# Interface mutations in a minibinder against dual specificity protein phosphatase 23

The binder covered a surface made mostly of loops on dual specificity protein phosphatase 23 from weevils (Curculionoidea), where aromatic side chains lay among acidic and basic ones. All structures and binding effects described here were predicted by computation rather than measured.

Target sequence: MSNGYSAPWNFSWVLPNELAATSCPQTLDDLEFLKSEGIRHLVTLSPEYIPPIRHFNGIKWSYIPIEEFEPPTLEDMTNFIKICQEAKENNEAVAVHCRAGRGRTGVMVACYFVRFMDMAPDRAITNIRMMRPGSVETHKQERAVRDYRDLLRSK

Starting sequence of the 71-residue minibinder: QVTKEEFLAAFKKASAAAEGNPEAEFKLRNKLLEDHPEYLEVYKKLSRQYMDGRRINFETEIAFLRRLLEQ

Modelled complex:
Amino acid sequence: MSNGYSAPWNFSWVLPNELAATSCPQTLDDLEFLKSEGIRHLVTLSPEYIPPIRHFNGIKWSYIPIEEFEPPTLEDMTNFIKICQEAKENNEAVAVHCRAGRGRTGVMVACYFVRFMDMAPDRAITNIRMMRPGSVETHKQERAVRDYRDLLRSK
Amino acid sequence: QVTKEEFLAAFKKASAAAEGNPEAEFKLRNKLLEDHPEYLEVYKKLSRQYMDGRRINFETEIAFLRRLLEQ
């Protein structure tokens, strides 16, 4: 156990100092852990579980609500990637979460791999599943990653 | 519309079909919920009721799932 704060359940760095994934931070101590790790922007995907961010300083907050077990829309994925792009430009780390940090969160991380590492969708999905078991929970969620890659190719 | 009892029966059947394989169990249960919006609504209701006031972590999630399978 660290001398400061314990990580929220299912916390891990996907890319050190750039992108982390986690279950929902539920307490101010959970948010202090994220801040202490260098995270400066928290993206909440779960309308059903909102972190206590309104009473916490030092982490920017974005809300991209996605119903449990549903895929993000193309707009949702585009918005998440824009947040990540801006964070990269400012040398700031992003954390993304839903309830458990698996389904909805896994899709967004896969999209990050597609956009910033030029990964094919199926490879991106396999990669996040190896790093974070249980990621990308539904076929509609898998399809969303492919749809995002298709959107990038149409531009 | 489905009852709680109908949902629980389907959920137990999906879990049993995994024959003790945790990865298969997760996939089969998720497929059930993905294919049946009426079951998903019951699942969400039960989940919210169970989780009210509880910490979201591995132990709580496993306890919820066990409770569903034991009813």

In the starting model, binder Leu33 (helix 2), Leu40 and Tyr43 (helix 3) gathered around target Phe69, while binder Ile56 and Asn57 (the following loop) and Phe58 (helix 4) met target Trp9. Binder Glu34, Lys44 and Arg55 supplied polar contacts. Each variant was built on, and compared with, the incumbent, meaning the best design up to that point.

## Met51 to Phe

Put simply, Met51 to Phe was predicted to make the binder stick less tightly. The methionine, in helix 3, had only grazed target Tyr49, and the variant could not be placed reliably on the target. So light a contact did not explain the loss, although a rigid ring may have fitted less easily than a flexible chain.

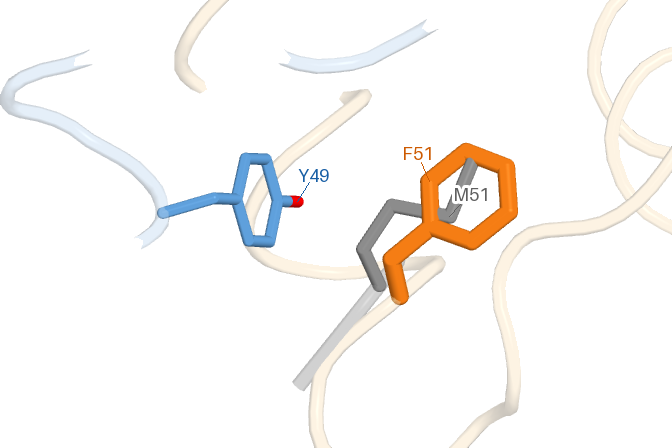
Met51 to Phe beside target Tyr49, with the old side chain gray, the new one orange and target residues blue. Dashes in these pictures mark polar contacts in a single prediction; the text counts only contacts that most of the models share.

## Leu33 to Phe

Per the model, binding after Leu33 to Phe moved sharply downward from the incumbent. Leucine had rested against target Phe69, whereas the variant had no dependable binding position. Both side chains are hydrophobic, so size or shape was the likelier problem.

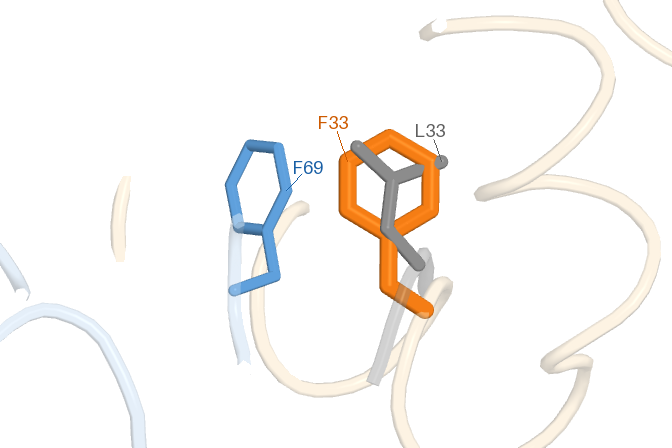
Leu33 to Phe near target Phe69, overlaid on the earlier design's pose.

## Arg55 to Ser, Ile56 to Lys and Asn57 to Phe

For the variant combining Arg55 to Ser, Ile56 to Lys and Asn57 to Phe, predicted affinity fell steeply. In this binder loop, Arg55 had formed a salt bridge with target Asp30, and Asn57 had leaned on target Trp9. Ile56 had nestled among target Trp9, Gln26, Tyr49 and Arg99, its backbone hydrogen-bonded to Gln26. No convincing complex emerged. Losing the charge pair or putting lysine near target Arg99 could have hurt, but the mutations were not separated.

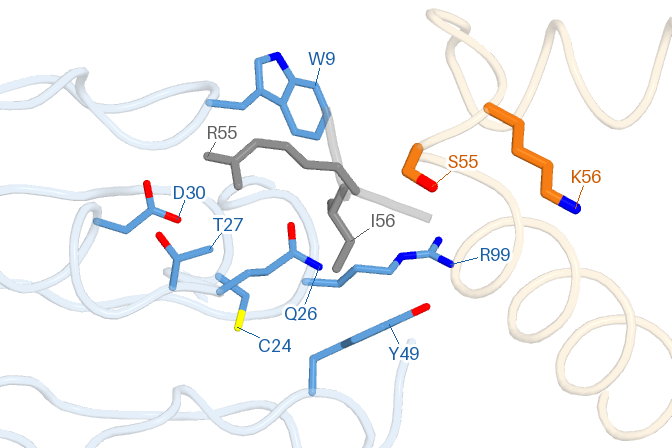
Ile56 to Lys and Arg55 to Ser on the earlier pose, with target residues including Trp9, Gln26, Asp30, Tyr49 and Arg99.

## Tyr43 to Lys and Arg55 to Leu

Relative to the incumbent, Tyr43 to Lys with Arg55 to Leu made a much poorer predicted binder. The pair removed both an aromatic partner of target Phe69 and the charge that had bridged to target Asp30, and the binder's placement became uncertain. Either loss might have sufficed.

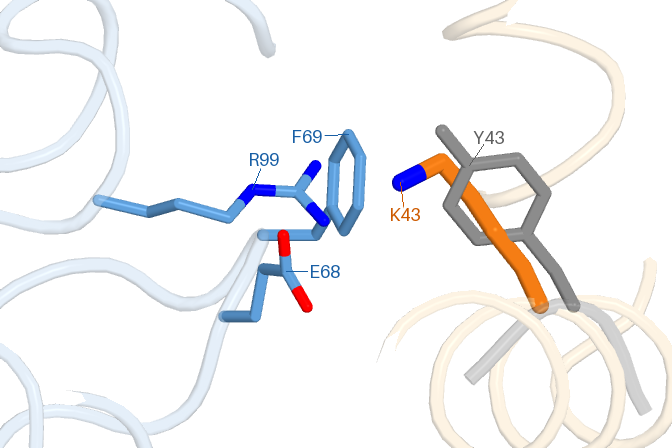
Tyr43 to Lys on the earlier pose, with target Glu68, Phe69 and Arg99.

## Phe26 to Trp and Tyr43 to Met

Phe26 to Trp with Tyr43 to Met was expected to make the binder hold far less tightly. Phe26, in helix 2, had only brushed target Arg102 and Glu137, while Tyr43 had lain against target Phe69. The model settled on no clear arrangement. A second loss without Tyr43 suggested that its ring mattered, though the bulkier tryptophan could also have been responsible.

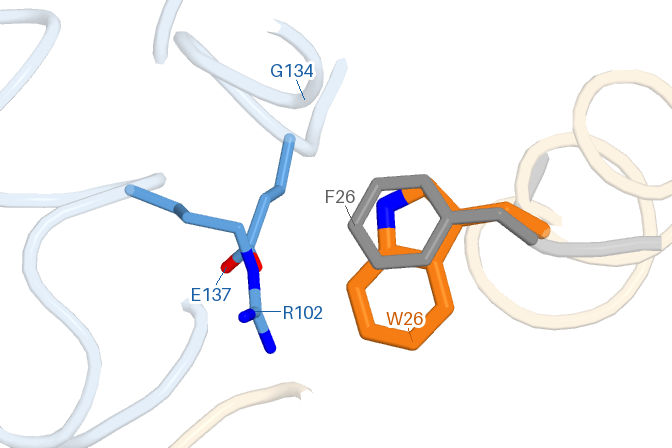
Phe26 to Trp on the earlier pose, with target Arg102, Gly134 and Glu137.

## Asn30 to Phe, Leu33 to Ile and Met51 to Trp

Modelled binding moved far downward after Asn30 to Phe, Leu33 to Ile and Met51 to Trp. Asn30, in helix 2, had lightly touched target Phe69 and Glu137, as Met51 had target Tyr49. The variant could not be positioned with confidence. Large rings may have crowded these margins, or isoleucine's earlier branch may have spoiled the fit of position 33 against target Phe69.

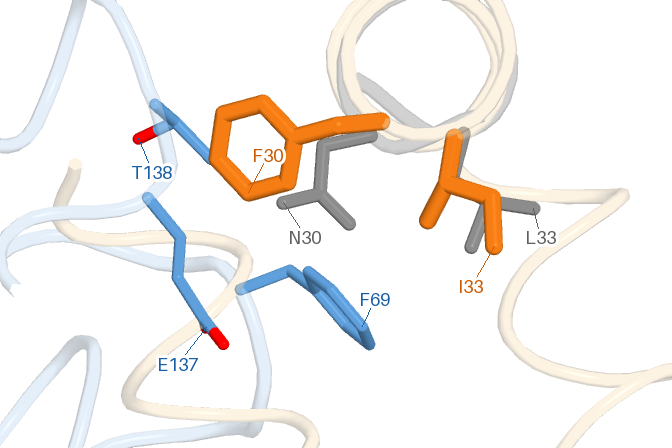
Asn30 to Phe and Leu33 to Ile on the earlier pose, with target Phe69, Glu137 and Thr138.

## Arg54 to Asp

For the Arg54 to Asp variant, computed affinity fell far below the incumbent's. This loop arginine had made only glancing contact with target Gln26, yet no reliable complex remained. The contacts did not account for this; charge reversal may have altered the loop's shape or electrostatics.

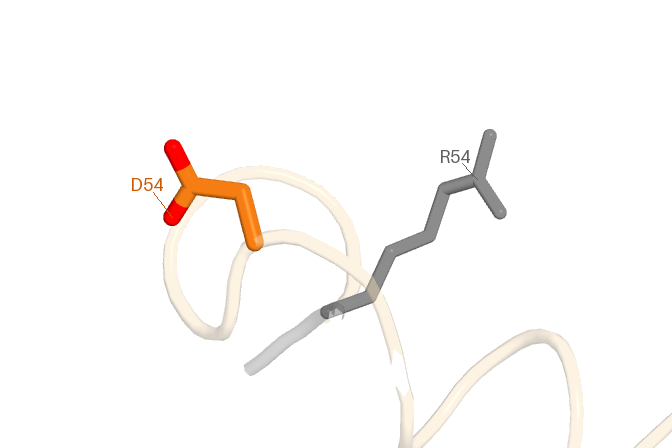
Arg54 to Asp, with no target residue near enough to be drawn.

## Lys44 to Met

Lys44 to Met made the design a far poorer binder in the prediction. The helix 3 lysine had formed a salt bridge with target Glu67, and the variant lacked a well-defined binding mode. Because methionine is similar in length but neutral, the charge was probably what counted.

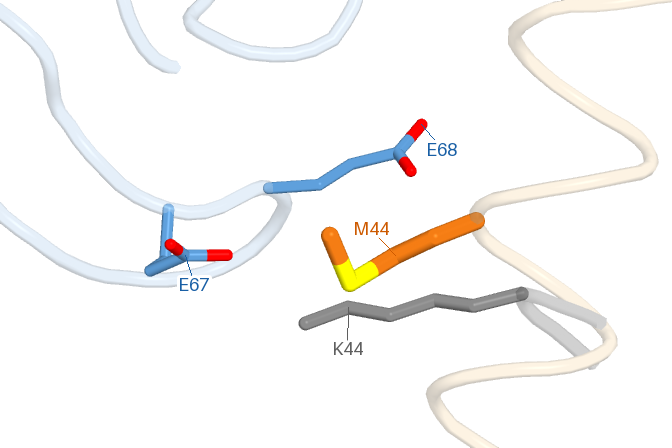
Lys44 to Met on the earlier pose, with target Glu67 and Glu68.

## Glu34 to Tyr

Put simply, Glu34 to Tyr greatly loosened the predicted hold on the target. The helix 2 glutamate had sat against target Thr138 and His139 and hydrogen-bonded to the backbone of His139 and Lys140. The variant's position was unresolved. A carboxylate suits the exposed backbone amides at the start of a helix, a role that tyrosine probably could not fill.

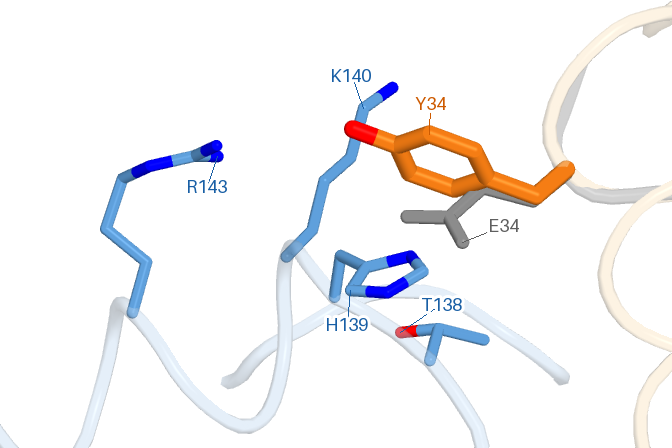
Glu34 to Tyr on the earlier pose, with target Thr138, His139, Lys140 and Arg143.

## Phe26 to His and Asn57 to Ser

Per the model, binding after Phe26 to His and Asn57 to Ser moved upward, and this variant replaced the starting design as incumbent. His26 skimmed target Gly134 and Glu137, where phenylalanine had skimmed Arg102 and Glu137. Ser57 touched target Trp9 more lightly than asparagine had, and binder Ile56 lost its packing with target Arg99. Reduced contact did not explain the gain, though smaller polar residues may have been easier to accommodate.

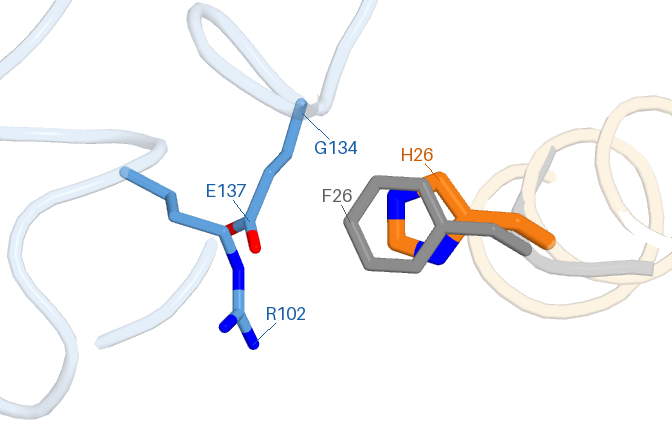
Phe26 to His with target Arg102, Gly134 and Glu137.

## His26 to Asn and Leu33 to Val

With His26 to Asn and Leu33 to Val, predicted affinity fell sharply from the new incumbent. His26 had been marginal at the interface, whereas Leu33 had pressed against target Phe69, and no trustworthy placement was found without them. Phenylalanine, isoleucine and valine at position 33 had all accompanied large losses, suggesting a preference for leucine's shape, although only phenylalanine was tested alone.

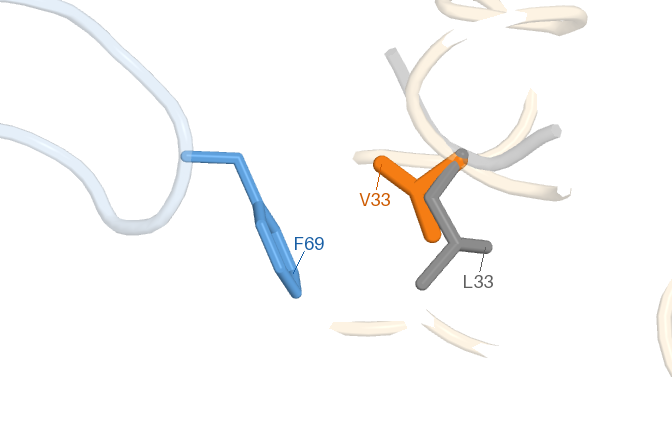
Leu33 to Val beside target Phe69.

## Met51 to Phe, Arg54 to Leu and Arg55 to Glu

Met51 to Phe, Arg54 to Leu and Arg55 to Glu together gave a much poorer modelled binder, with no clear bound position. Glutamate at 55 would have confronted target Asp30 with a like charge in place of a salt bridge. However, single changes at the lightly contacting positions 51 and 54 had already proved unfavorable, so repulsion was only one candidate.

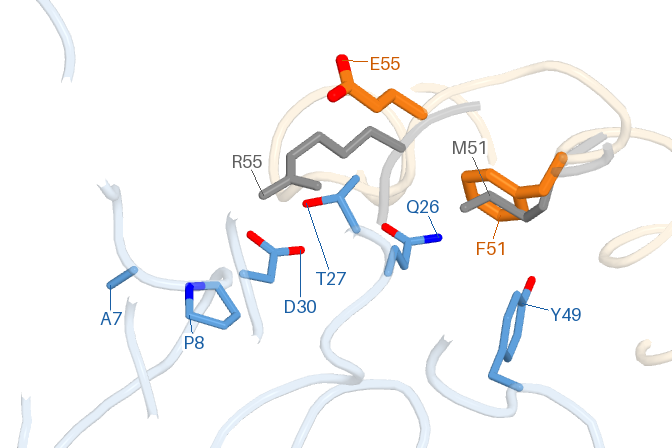
Arg55 to Glu and Met51 to Phe on the earlier pose, with target residues including Gln26, Asp30 and Tyr49.

## Phe58 to Arg

Phe58 to Arg was predicted to make the binder stick more tightly, and it was carried forward. Arginine lay against target Trp9, as phenylalanine had. Its flat, charged guanidinium group can stack on an indole ring while remaining partly hydrated, so a cation–π interaction was a plausible reason.

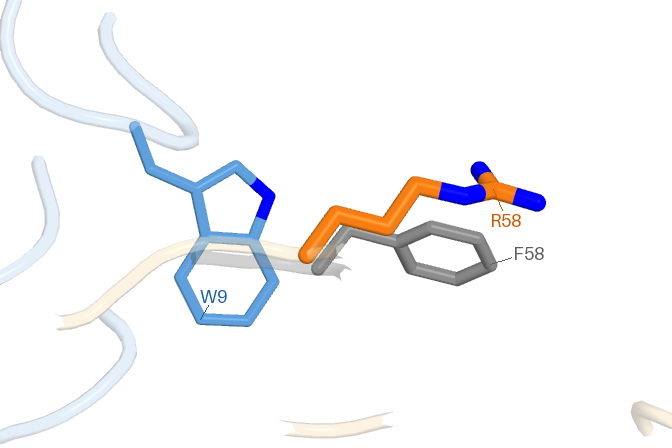
Phe58 to Arg beside target Trp9.

## Leu40 to Val

Computed binding moved upward after Leu40 to Val, which joined the incumbent. The shorter valine kept only slight contact with target Phe69. Elsewhere, binder Arg29 gained packing against that ring, and binder His26 against target Arg102 and Glu137. Binder Asn30 no longer packed against target Phe69, and binder Glu34 lost its hydrogen bond to the backbone of target Lys140. The benefit may therefore have come indirectly, from helix 2 settling differently.

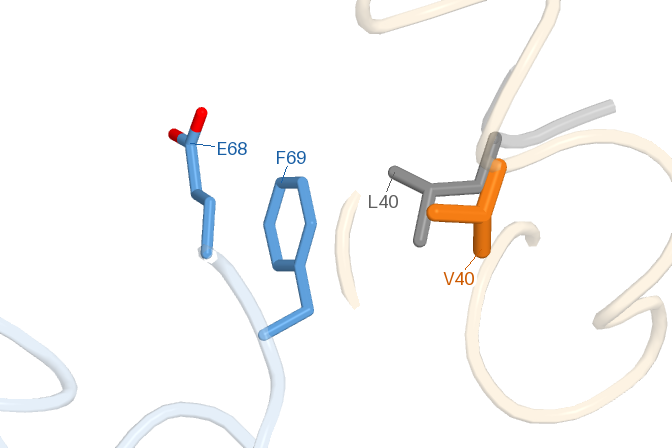
Leu40 to Val with target Glu68 and Phe69.

## Glu34 to Asp, Glu61 to Asp and Ile62 to Val

For the variant with Glu34 to Asp, Glu61 to Asp and Ile62 to Val, predicted affinity fell steeply. Asp34 preserved the packing with target Thr138 and His139 and the hydrogen bonds to the latter. In helix 4, Glu61 had bridged to target Arg99 and Arg102, but Asp61 paired only with Arg99. Both Asp61 and Val62 met target Trp9, whereas Ile62 had made no consistent target contact. Binder His26 lost its hydrogen bond and packing with target Glu137, and binder Arg29 no longer sat near the like charge of target Arg102. The polar losses may have outweighed the gains.

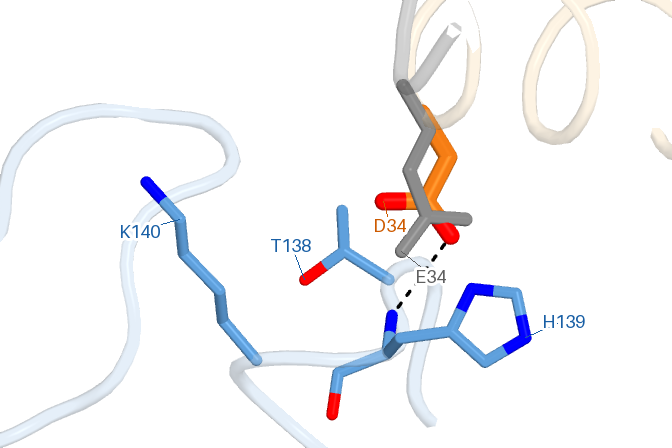
Glu34 to Asp with target Thr138, His139 and Lys140.

## Glu34 to Asp, Val42 to Ile and Glu61 to Asp

Relative to the incumbent, Glu34 to Asp, Val42 to Ile and Glu61 to Asp made a better predicted binder, and all three were kept. Asp34 again retained the glutamate's contacts, while Asp61 reached target Trp9 and bridged to both target Arg99 and Arg102. Position 42, in helix 3, had no lasting target contact before or after. Binder His26 lost its packing with target Arg102 and, again, its packing and hydrogen bond with Glu137, which thus seemed dispensable. This variant differed from the preceding one only in having isoleucine at 42 and 62. Either might have steadied the binder's helices and preserved the bridge to target Arg102.

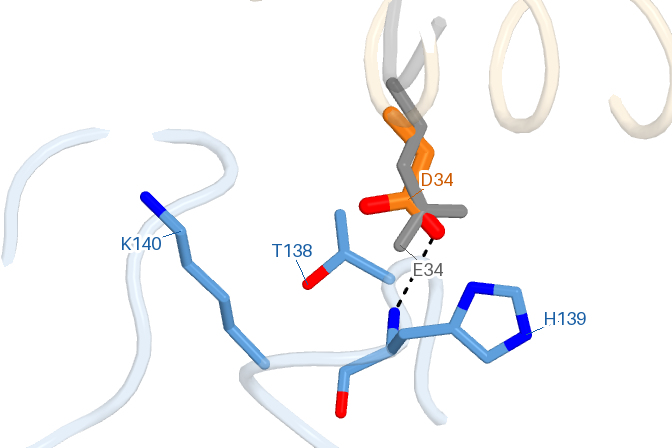
Glu34 to Asp beside target Thr138, His139 and Lys140.

## The resulting design

That variant was the best overall and was predicted to bind far better than the start. It carried Phe26 to His, Glu34 to Asp, Leu40 to Val, Val42 to Ile, Asn57 to Ser, Phe58 to Arg and Glu61 to Asp, and its interface was modelled with confidence.

Final sequence: QVTKEEFLAAFKKASAAAEGNPEAEHKLRNKLLDDHPEYVEIYKKLSRQYMDGRRISRETDIAFLRRLLEQ

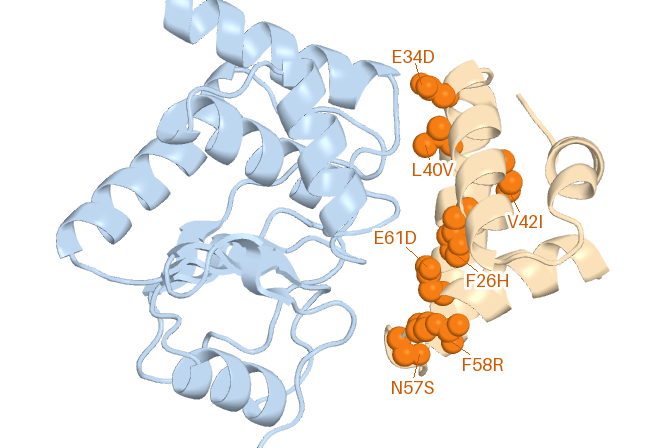
The whole final complex, with the target pale blue, the binder pale orange and side chains that differ from the start as orange spheres.

## What the predictions favored

The predictions favored close packing around two target aromatics. Target Phe69 was served by binder Leu33, Tyr43 and Arg29, with valine preferred to leucine at position 40. Target Trp9 was served by binder Ile56, Asp61 and position 58, where arginine outperformed phenylalanine.

Complementary charges surrounded these contacts. Basic binder residues at 29, 44 and 55 paired with target Glu137, Glu67 and Asp30, respectively. An acid at binder position 61 engaged target Arg99 and Arg102, and another at 34 met the backbone of target His139. Histidine at binder position 26 and serine at 57 were favored as a pair.

Single binder mutations argued against aromatic rings at 33, 34 and 51, loss of charge at 44, and charge reversal at 54. Combined mutations argued, less directly, against replacing Tyr43, Arg55 or Ile56, putting β-branched residues at 33, or shortening Ile62. Light contact with the target did not make a position safe to change.